Student: The target is a DUF4253 domain-containing protein from unclassified Nocardioides, and the binder is a nanobody.
Target sequence: MYSKPYDEMTRLEQKMFWAVREGAMLHELPMSEVDNPGSDNEVRWPAEQPEDCAGVLLRWFDEGLVGVMTTEDERDLPSAEARRVLADHEAWSSTHSLFITDSGDAALI
Starting nanobody, numbered straight along the chain: QVQLQESGGGLVQPGGSLRLSCAASGSDFSAYGYGWYRQPPGKQREWVATISTDGNTRYADSVKGRFAISRDNAKNTVYLQMNDLKPEDTAVYYCNAFLGRHRSWGQGTQVTVSS

This is the structural model for those sequences.
């Protein structure tokens, strides 16, 4: 079974790990964010290049770990369309969101 | 499936505060993560904050230090405390629940920040 522990992920992969598990909308993936602000557990996530985000997600998509759905009615995109949407990072918008597959939930730990 | 109902929106002056509530029903509340999103007029929906099952919080930089997300597992409710509100915070605010690929959205509550 494929498995990639969180501790072995790059910082970019760790950012995308949370995005996938939280069902992030595509246009927000490169944006900076902060975890647990003001605490000893604070983590700052810098802004990323959209193409770098797409690279991580396409690898996980090709491994069957993540998918793309429409944001409003949560309809899964067919595989070829989902891949095209992920690759076209210049056109990312709120109309599409990520989801984690059963395989991804088991593999990205 | 989780059903979500937001409340607490309204009209407030700049610099003011509001507290939004999101009541969840229909599933085990503690098993889900929750988030707040907003859609400003004429703009795309954008993420605001997330709270995980273990209580970790995440925020968009635009609201860090002004907004605080929390959850009360005994009341099956998620909150968004919004302080130091600005006109650009005007939006419909939506609650979201997530567990794996299971996602649910509320119907939204309007927040208007106007002088």
């Amino acid at each position: 079974m494929y498995s990639k522990p969180y501790d072995e992920m790059t910082r970019l992969e760790q950012k995308m790990f949370w995005a996938v598990r939280e069902g992030a909308m595509l246009h927000e993936l490169p944006m900076s964010e902060v975890d647990n602000p003001g605490s000893d557990n604070e983590v700052r996530w810098p802004a990323e290049q959209p193409e770098d985000c797409a690279g991580v997600l396409l690898r996980w998509f090709d491994e069957g770990l993540v998918g793309v759905m429409t944001t409003e009615d949560e309809r899964d995109l067919p595989s070829a369309e989902a891949r095209r949407v992920l690759a076209d990072h210049e056109a990312w918008s709120s109309t599409h969101s990520l989801f984690i597959t059963d395989s991804g939930d088991a593999a990205l730990i | 499936q989780v059903q979500l109902q937001e409340s607490g929106g309204g009209l407030v002056q700049p610099g003011g505060s509001l507290r939004l509530s999101c009541a969840a029903s229909g599933s085990d509340f503690s098993a889900y993560g929750y988030g707040w999103y907003r859609q400003p007029p004429g703009k795309q929906r954008e993420w605001v904050a997330t709270i995980s099952t273990d209580g970790n919080t995440r925020y968009a930089d635009s609201v860090k230090g002004r907004f605080a997300i929390s959850r009360d597992n005994a009341k099956n409710t998620v909150y968004l405390q919004m302080n130091d509100l600005k006109p650009e915070d005007t939006a419909v605010y939506y609650c979201n629940a997530f567990l794996g690929r299971h996602r649910s959205w509320g119907q939204g509550t309007q927040v208007t920040v106007s002088s």
Both the structures and the binding outcomes discussed here come from a structure prediction model; no assay has measured any of them. The first candidate carries R58Y in CDR2 and G100R in CDR3. What happens?

Tutor: It is predicted to strongly destabilize the complex, so the parent sequence stays as it is. In the parent, Arg58 lies against the target's Glu22 and Asp35 and forms salt bridges with Glu22, Glu33 and Asp35. Gly100 only grazes the target's Arg21. With both mutations, the model finds no reliable placement, so there are no new contacts to read. A likely factor is that Tyr58 has no positive charge to offer three acidic residues, though G100R may contribute too.

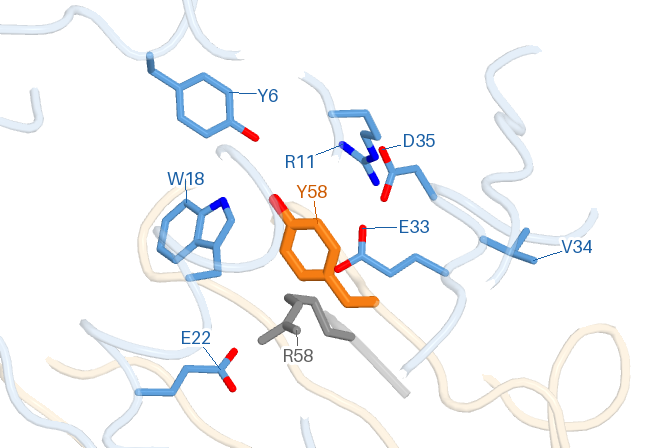
Close-up of R58Y, old side chain gray and new one orange, near the target's Glu22, Glu33 and Asp35 in blue. Here and below, any dashes link polar atoms that lie close in one sampled model; the discussion ignores those that don't recur across predictions.

Student: The next candidate combines T50I and R58S in CDR2 with R101K and R103K in CDR3. How does it compare?

Tutor: This one is also predicted to destabilize the complex by a wide margin, and the parent sequence is kept. Thr50 starts with a hydrogen bond to the target's Glu22, next to the salt bridges of Arg58. In CDR3, Arg101 pairs with the target's Asp76 and rests on Phe99, while the Arg103 side chain hydrogen-bonds to Ser97 and to the backbone of Gly23. None of this can be traced in the candidate, whose pose is uncertain. Ser58 is short and uncharged, which probably hurts, but four mutations arrive together and no single one can be blamed.

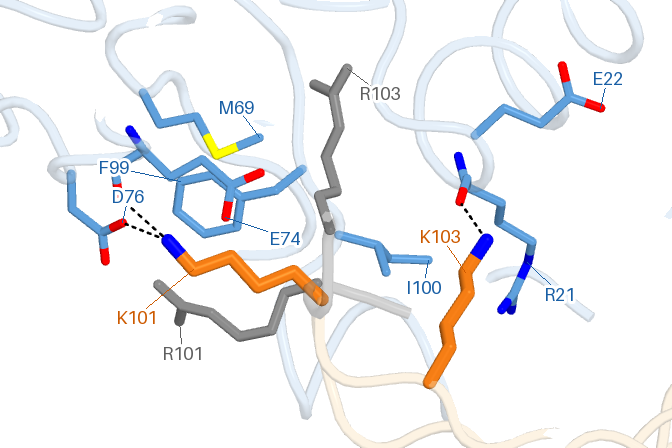
Close-up of R101K and R103K, with the target's Glu22, Met69, Glu74, Asp76 and Phe99.

Student: What about R58L and Y59R in CDR2, together with F98Y in CDR3?

Tutor: The complex is predicted to be strongly destabilized, and the parent sequence remains the reference. Tyr59 pairs backbone to backbone with the target's Val34 and sets its side chain against Pro37. Phe98 sits against Glu22. The model cannot place the changed binder with confidence. Leu58 is greasy and uncharged, so it plausibly leaves the acidic cluster of Glu22, Glu33 and Asp35 without a partner. The shares of Y59R and F98Y stay unknown.

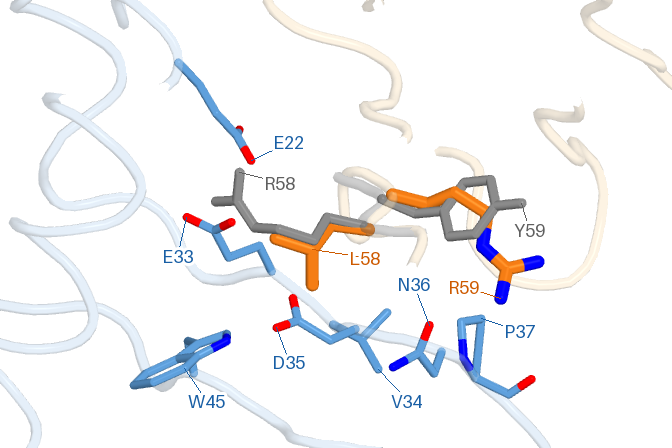
Close-up of R58L and Y59R, laid onto the earlier design's pose, with the target's Glu22, Glu33, Asp35 and Pro37.

Student: Now a candidate that leaves Arg58 alone: Y59F in CDR2, with G100D and R101F in CDR3.

Tutor: Even so, it is predicted to destabilize the complex strongly, and nothing is carried forward. The parent's Arg101 makes a salt bridge with the target's Asp76, which an uncharged Phe cannot replace; that may be part of the cause. Tyr59 and Gly100 begin with the contacts already described, to Val34 and Pro37 and, faintly, to Arg21. No dependable pose emerges, so the three effects can't be separated.

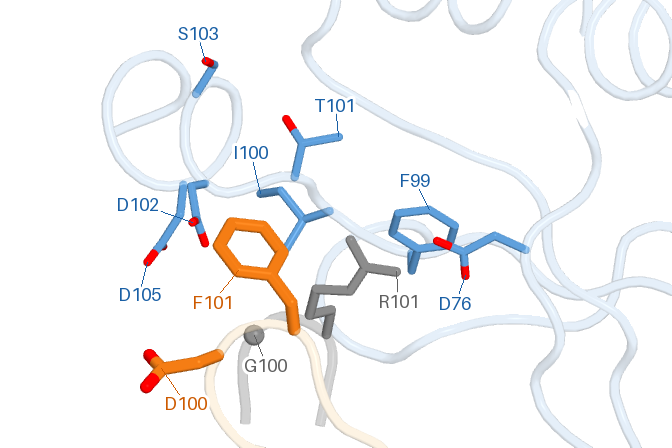
Close-up of R101F and G100D, laid onto the earlier design's pose, with the target's Asp76, Phe99 and Ile100.

Student: The following candidate has R58L and Y59V in CDR2, plus F98Y and R101H in CDR3. What is the prediction?

Tutor: Strong destabilization of the complex is predicted again, so the parent sequence is unchanged. The mutations touch both charged anchor points: Arg58 at the target's Glu22, Glu33 and Asp35, and Arg101 at Asp76. Leu58 brings no charge at all, a reasonable suspect. Tyr59's packing on Pro37 and Phe98's on Glu22 are also at stake, but the computed placement is too unsure to show what any new side chain does.

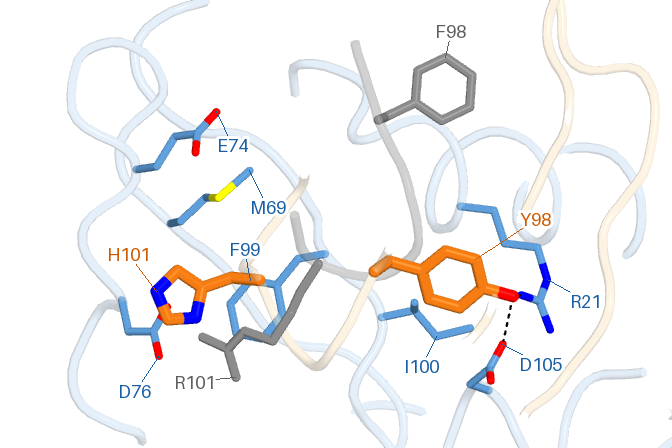
Close-up of R101H and F98Y, with the target's Arg21, Met69, Asp76 and Phe99.

Student: Next come T57N, R58G and Y59Q, three neighbors in CDR2, with F98K in CDR3.

Tutor: That set is predicted to destabilize the complex severely, and the parent sequence holds. Thr57 contributes through its backbone, which hydrogen-bonds with the target's Asn36, while Arg58 works through its charged side chain. Gly58 has no side chain, so the salt bridges have nothing to form with, a probable contributor. The binder's position is unresolved here, which leaves T57N, Y59Q and F98K without a readable effect.

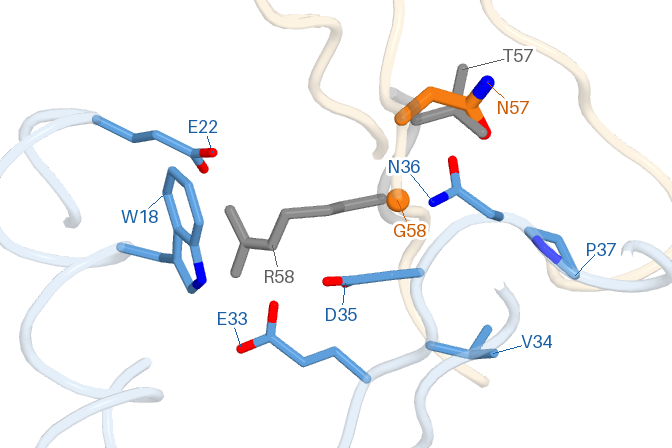
Close-up of R58G and T57N, laid onto the earlier design's pose, with the target's Glu22, Glu33, Asp35 and Asn36.

Student: Here is a candidate that keeps a positive charge at 58: R58K, with T53A and N56F in CDR2 and L99K in CDR3.

Tutor: It, too, is predicted to be strongly destabilizing to the complex, and the parent sequence stays. Asn56 packs on the target's Asn36 in the parent, whereas Thr53 and Leu99 have no steady contact with the target. Lys58 could in principle still pair with acidic residues, so loss of charge doesn't account for this result. With no trustworthy pose, the contacts offer no explanation.

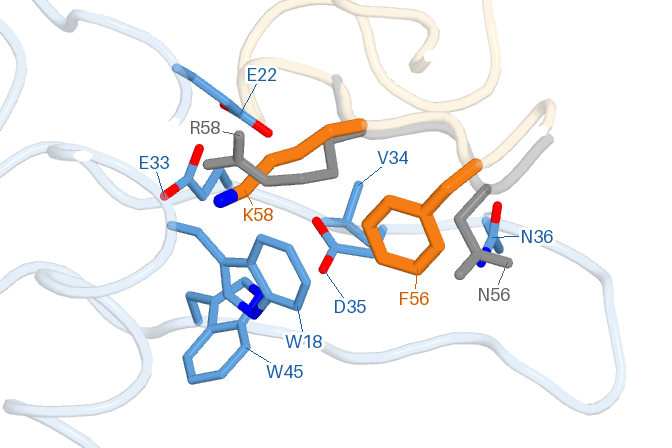
Close-up of R58K and N56F, with the target's Trp18, Glu22, Asp35 and Asn36.

Student: What do T57V and Y59F in CDR2 do alongside F98L and G100V in CDR3?

Tutor: They are predicted to destabilize the complex, and by a large amount; the parent sequence is retained. The starting contacts are Thr57's backbone bonds to the target's Asn36, Tyr59's to Val34 along with its packing on Pro37, and Phe98's packing on Glu22. The changes look modest in size, and both salt-bridging arginines are still present. The model nevertheless loses a clear pose, and the contacts don't say why.

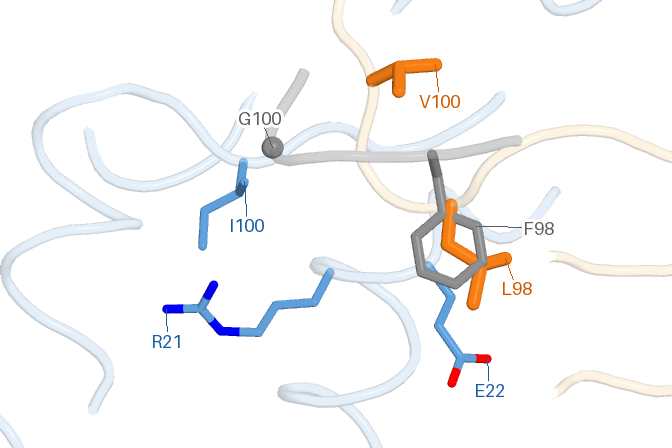
Close-up of F98L and G100V, laid onto the earlier design's pose, with the target's Arg21, Glu22 and Ile100.

Student: Next are N56R and R58K in CDR2 with R101N in CDR3.

Tutor: The complex is predicted to be plainly destabilized, though less drastically than with the earlier candidates, and the parent sequence still stands. Here the binder does get a pose, but a different one. The Arg56 side chain hydrogen-bonds to the backbone of the target's Glu72, and Asn101 moves to Glu28, Pro30 and Ser32. Lys58 makes only faint contacts, including one with Glu22. The new contacts probably don't make up for the lost salt bridges to Glu22, Glu33, Asp35 and Asp76.

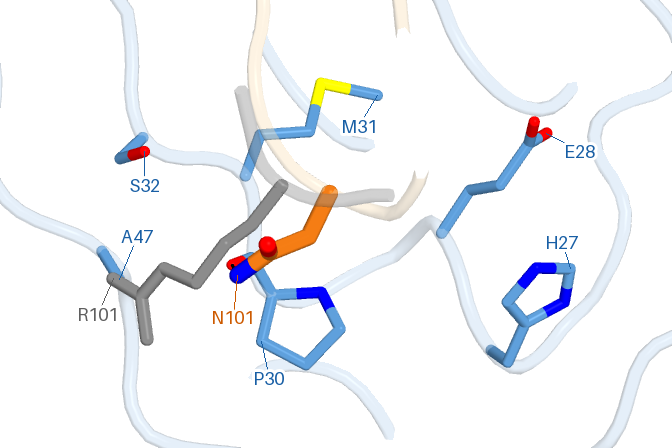
Close-up of R101N, with the old binder laid onto the new pose, near the target's Glu28, Pro30 and Ser32.

Student: And N56T with R58Q in CDR2, F98L with R103K in CDR3?

Tutor: This candidate is predicted to destabilize the complex strongly, so the parent sequence does not change. Gln58 is polar but uncharged, so it cannot form salt bridges with the target's Glu22, Glu33 and Asp35, which may matter most. The parent's Asn56 contact with Asn36, Phe98 contact with Glu22 and Arg103 bonds to Gly23 and Ser97 are also put at risk. The predicted placement is too vague to sort them out.

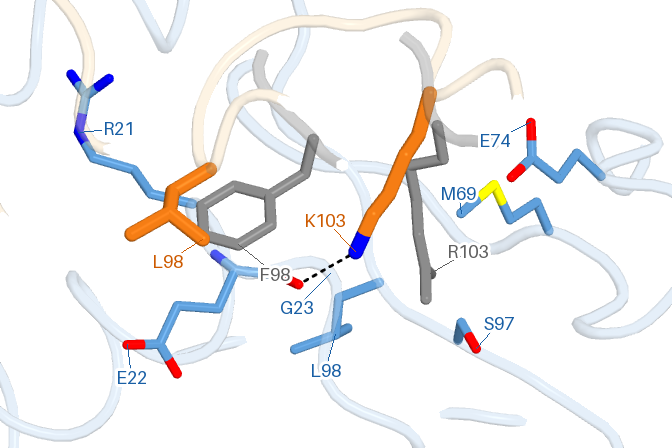
Close-up of R103K and F98L, with the target's Glu22, Gly23, Met69 and Ser97.

Student: The next candidate changes only CDR2: N56Y, T57R and Y59G.

Tutor: It is predicted to stabilize the complex strongly, and it becomes the new parent sequence. Asn56 touched only the target's Asn36; Tyr56 packs on Trp18, Asp35 and Asn36 and hydrogen-bonds to Asp35. A side chain both aromatic and polar seems to suit that spot. Arg57 keeps the backbone bonds to Asn36 and adds packing there. Gly59 keeps its backbone pairing with Val34 but gives up Pro37. Elsewhere, Arg58 now also packs on Trp18, and the binder's Lys64 gains a salt bridge with Glu42, while Arg103 loses its bonds to Gly23 and Ser97. The gain belongs to the trio, not to any one mutation.

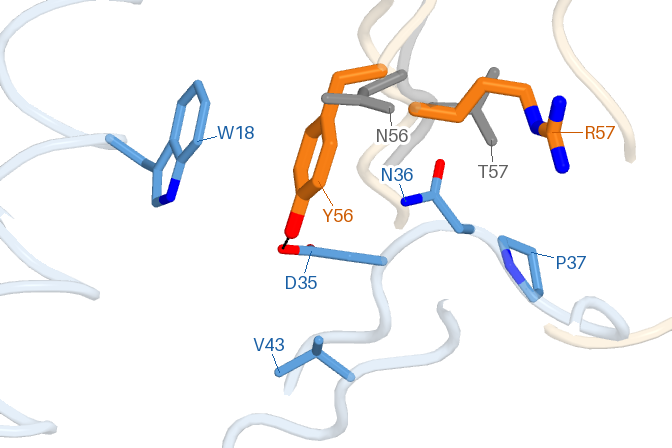
Close-up of T57R and N56Y, with the target's Trp18, Asp35 and Asn36.

Student: Building on that, G55Q in CDR2 joins F98L, R101K and R103K in CDR3. Does it help?

Tutor: Yes, the complex is predicted to be further stabilized, by a clear but smaller step, and all four mutations are carried forward. Lys101 keeps the salt bridge with the target's Asp76, as its positive charge allows, and touches Met69 as well as Phe99. In the parent, the Arg103 side chain bonded to the backbone of Arg21 and Glu22; that of Lys103 bonds to the backbone of Glu22 and Gly23, and its own backbone bonds to Glu74. Leu98 touches Glu22 more lightly than Phe98 did, and residue 55 barely meets Asn36 before or after. Which mutation helps is not isolated.

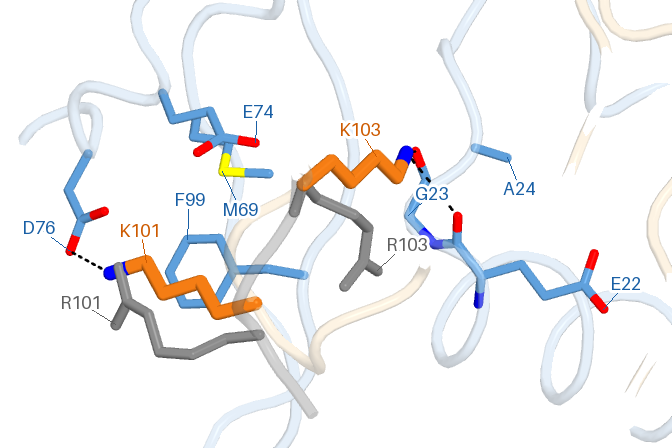
Close-up of R103K and R101K, with the target's Glu22, Gly23, Glu74, Asp76 and Phe99.

Student: Now Y56F and R57A, both in CDR2.

Tutor: The pair is predicted to destabilize the complex strongly, so the parent sequence is kept. Phe56 still packs on the target's Trp18, Asp35 and Asn36, but without a hydroxyl it loses the hydrogen bond to Asp35. Ala57 retains the backbone bonds to Asn36. The missing Asp35 bond is the visible difference and a plausible cause, although R57A comes with it and could matter in ways the contacts don't show.

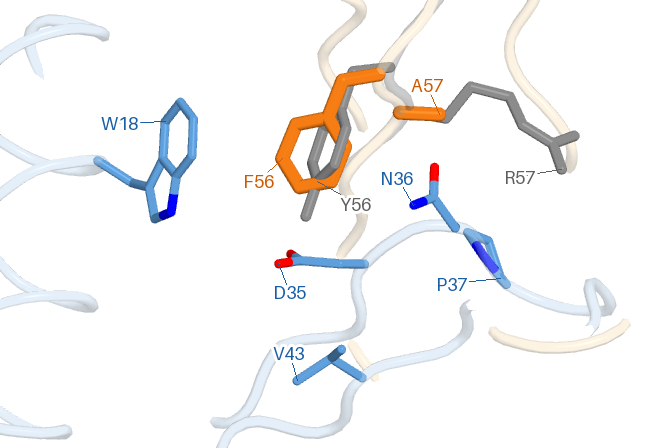
Close-up of Y56F and R57A, with the target's Trp18, Asp35 and Asn36.

Student: What about S52T in CDR2 with K101R in CDR3, which restores the original arginine?

Tutor: The prediction is a plain stabilization of the complex, and this candidate becomes the parent sequence. Ser52 had no steady contact with the target, whereas Thr52 packs on Trp18, perhaps because of its extra methyl group. Arg101 keeps the salt bridge with Asp76 and the packing on Phe99 but drops Met69. The two mutations are not tested apart.

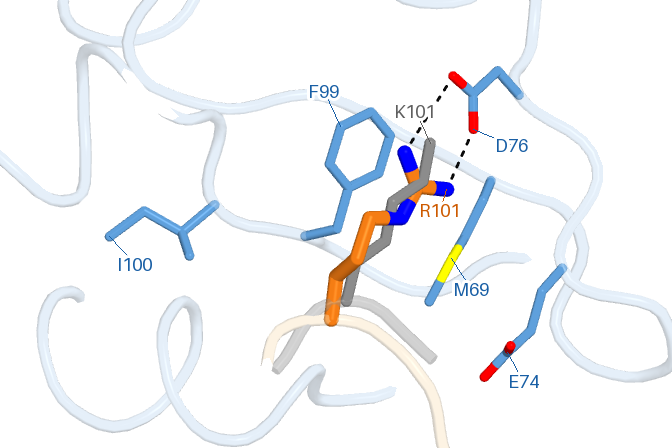
Close-up of K101R, with the target's Met69, Asp76 and Phe99.

Student: Then T50L and Y56W, both in CDR2?

Tutor: They are predicted to destabilize the complex by a large margin, and the parent sequence remains. Thr50 packs on the target's Glu22, and Tyr56 holds Trp18, Asp35 and Asn36. Trp is aromatic too, but bulkier, and may not fit where Tyr does. No firm pose results, so T50L could equally be responsible.

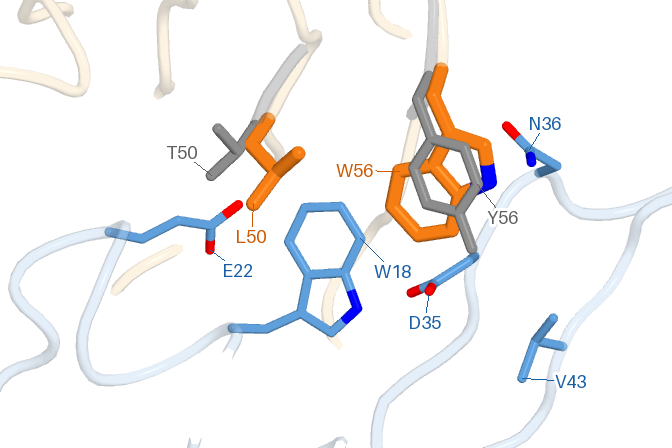
Close-up of Y56W and T50L, laid onto the earlier design's pose, with the target's Trp18, Glu22, Asp35 and Asn36.

Student: Next, R57T and G59E in CDR2 with R101A in CDR3.

Tutor: Strong destabilization of the complex is predicted, and the parent sequence is untouched. Ala101 has no charge to pair with the target's Asp76, a likely loss. Arg57 and Gly59 both work through their backbones, at Asn36 and Val34, so the part played by their new side chains is unclear, all the more so because the model can't settle the binder's position.

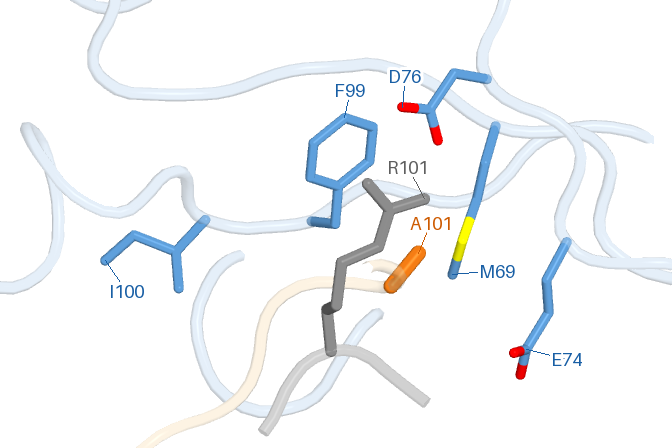
Close-up of R101A, with the target's Met69, Asp76 and Phe99.

Student: And T50H with R58Q, again in CDR2?

Tutor: The complex is predicted to be strongly destabilized, and the parent sequence stays. This time the pose is readable. His50 still packs on the target's Glu22, but Gln58 keeps only a hydrogen bond to Glu22 and packing on Asp35; being uncharged, it forms none of the three salt bridges. Thr52 and Tyr56 also lose their packing on Trp18, and Lys103 loses its bond to the backbone of Glu22. T50H may share the blame.

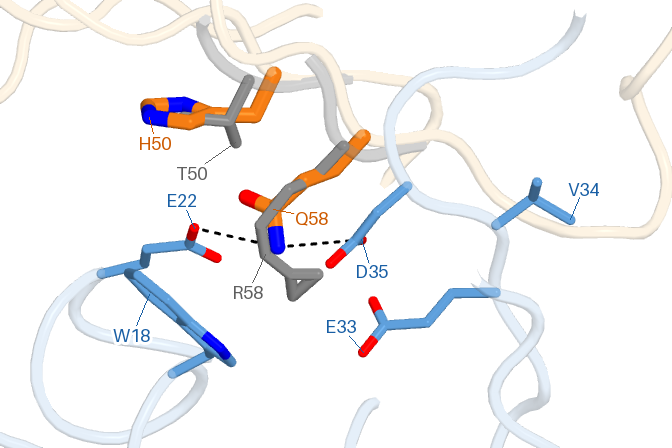
Close-up of R58Q and T50H, with the target's Trp18, Glu22, Glu33 and Asp35.

Student: Which sequence is the overall best, then?

Tutor: It is the candidate that brought in S52T and K101R. Relative to the start it carries S52T, G55Q, N56Y, T57R, Y59G, F98L and R103K, and it is predicted to stabilize the complex strongly by comparison.
Best sequence: QVQLQESGGGLVQPGGSLRLSCAASGSDFSAYGYGWYRQPPGKQREWVATITTDQYRRGADSVKGRFAISRDNAKNTVYLQMNDLKPEDTAVYYCNALLGRHKSWGQGTQVTVSS

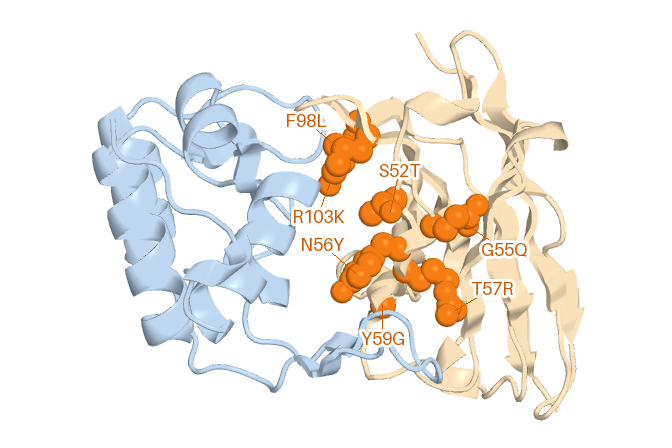
The whole final complex, target pale blue and binder pale orange, with the side chains that differ from the start as orange spheres.

Student: So what does this target want from a binder?

Tutor: The predictions favor positive charge facing its acidic patches. Arg58 answers Glu22, Glu33 and Asp35, and every replacement tried there, even Lys, belongs to a destabilized candidate, though always with other mutations. Position 101 wants Arg or Lys for Asp76; Phe, His, Asn and Ala all appear in losing sets.

Position 56 favors Tyr, which combines packing on Trp18 with a hydrogen bond to Asp35; Phe and Trp both sit in destabilized candidates. Small residues seem to suit the neighboring positions: Thr52 against Trp18, Thr50 against Glu22, and Gly59, whose backbone pairs with Val34. Arg57 is part of the best sequence, but its visible contacts there come from its backbone, so the value of its side chain is uncertain.

Leu98 and Lys103 depend on context, since both appear in losing and winning sets. Gly100 is best left alone, as Arg, Asp and Val there all occur in destabilized candidates. The framework residues Gln44, Arg45, Trp47 and Asp61 also contact the target but are never varied, so keeping them is the cautious choice. Above all, avoid removing the charge at 58 or 101.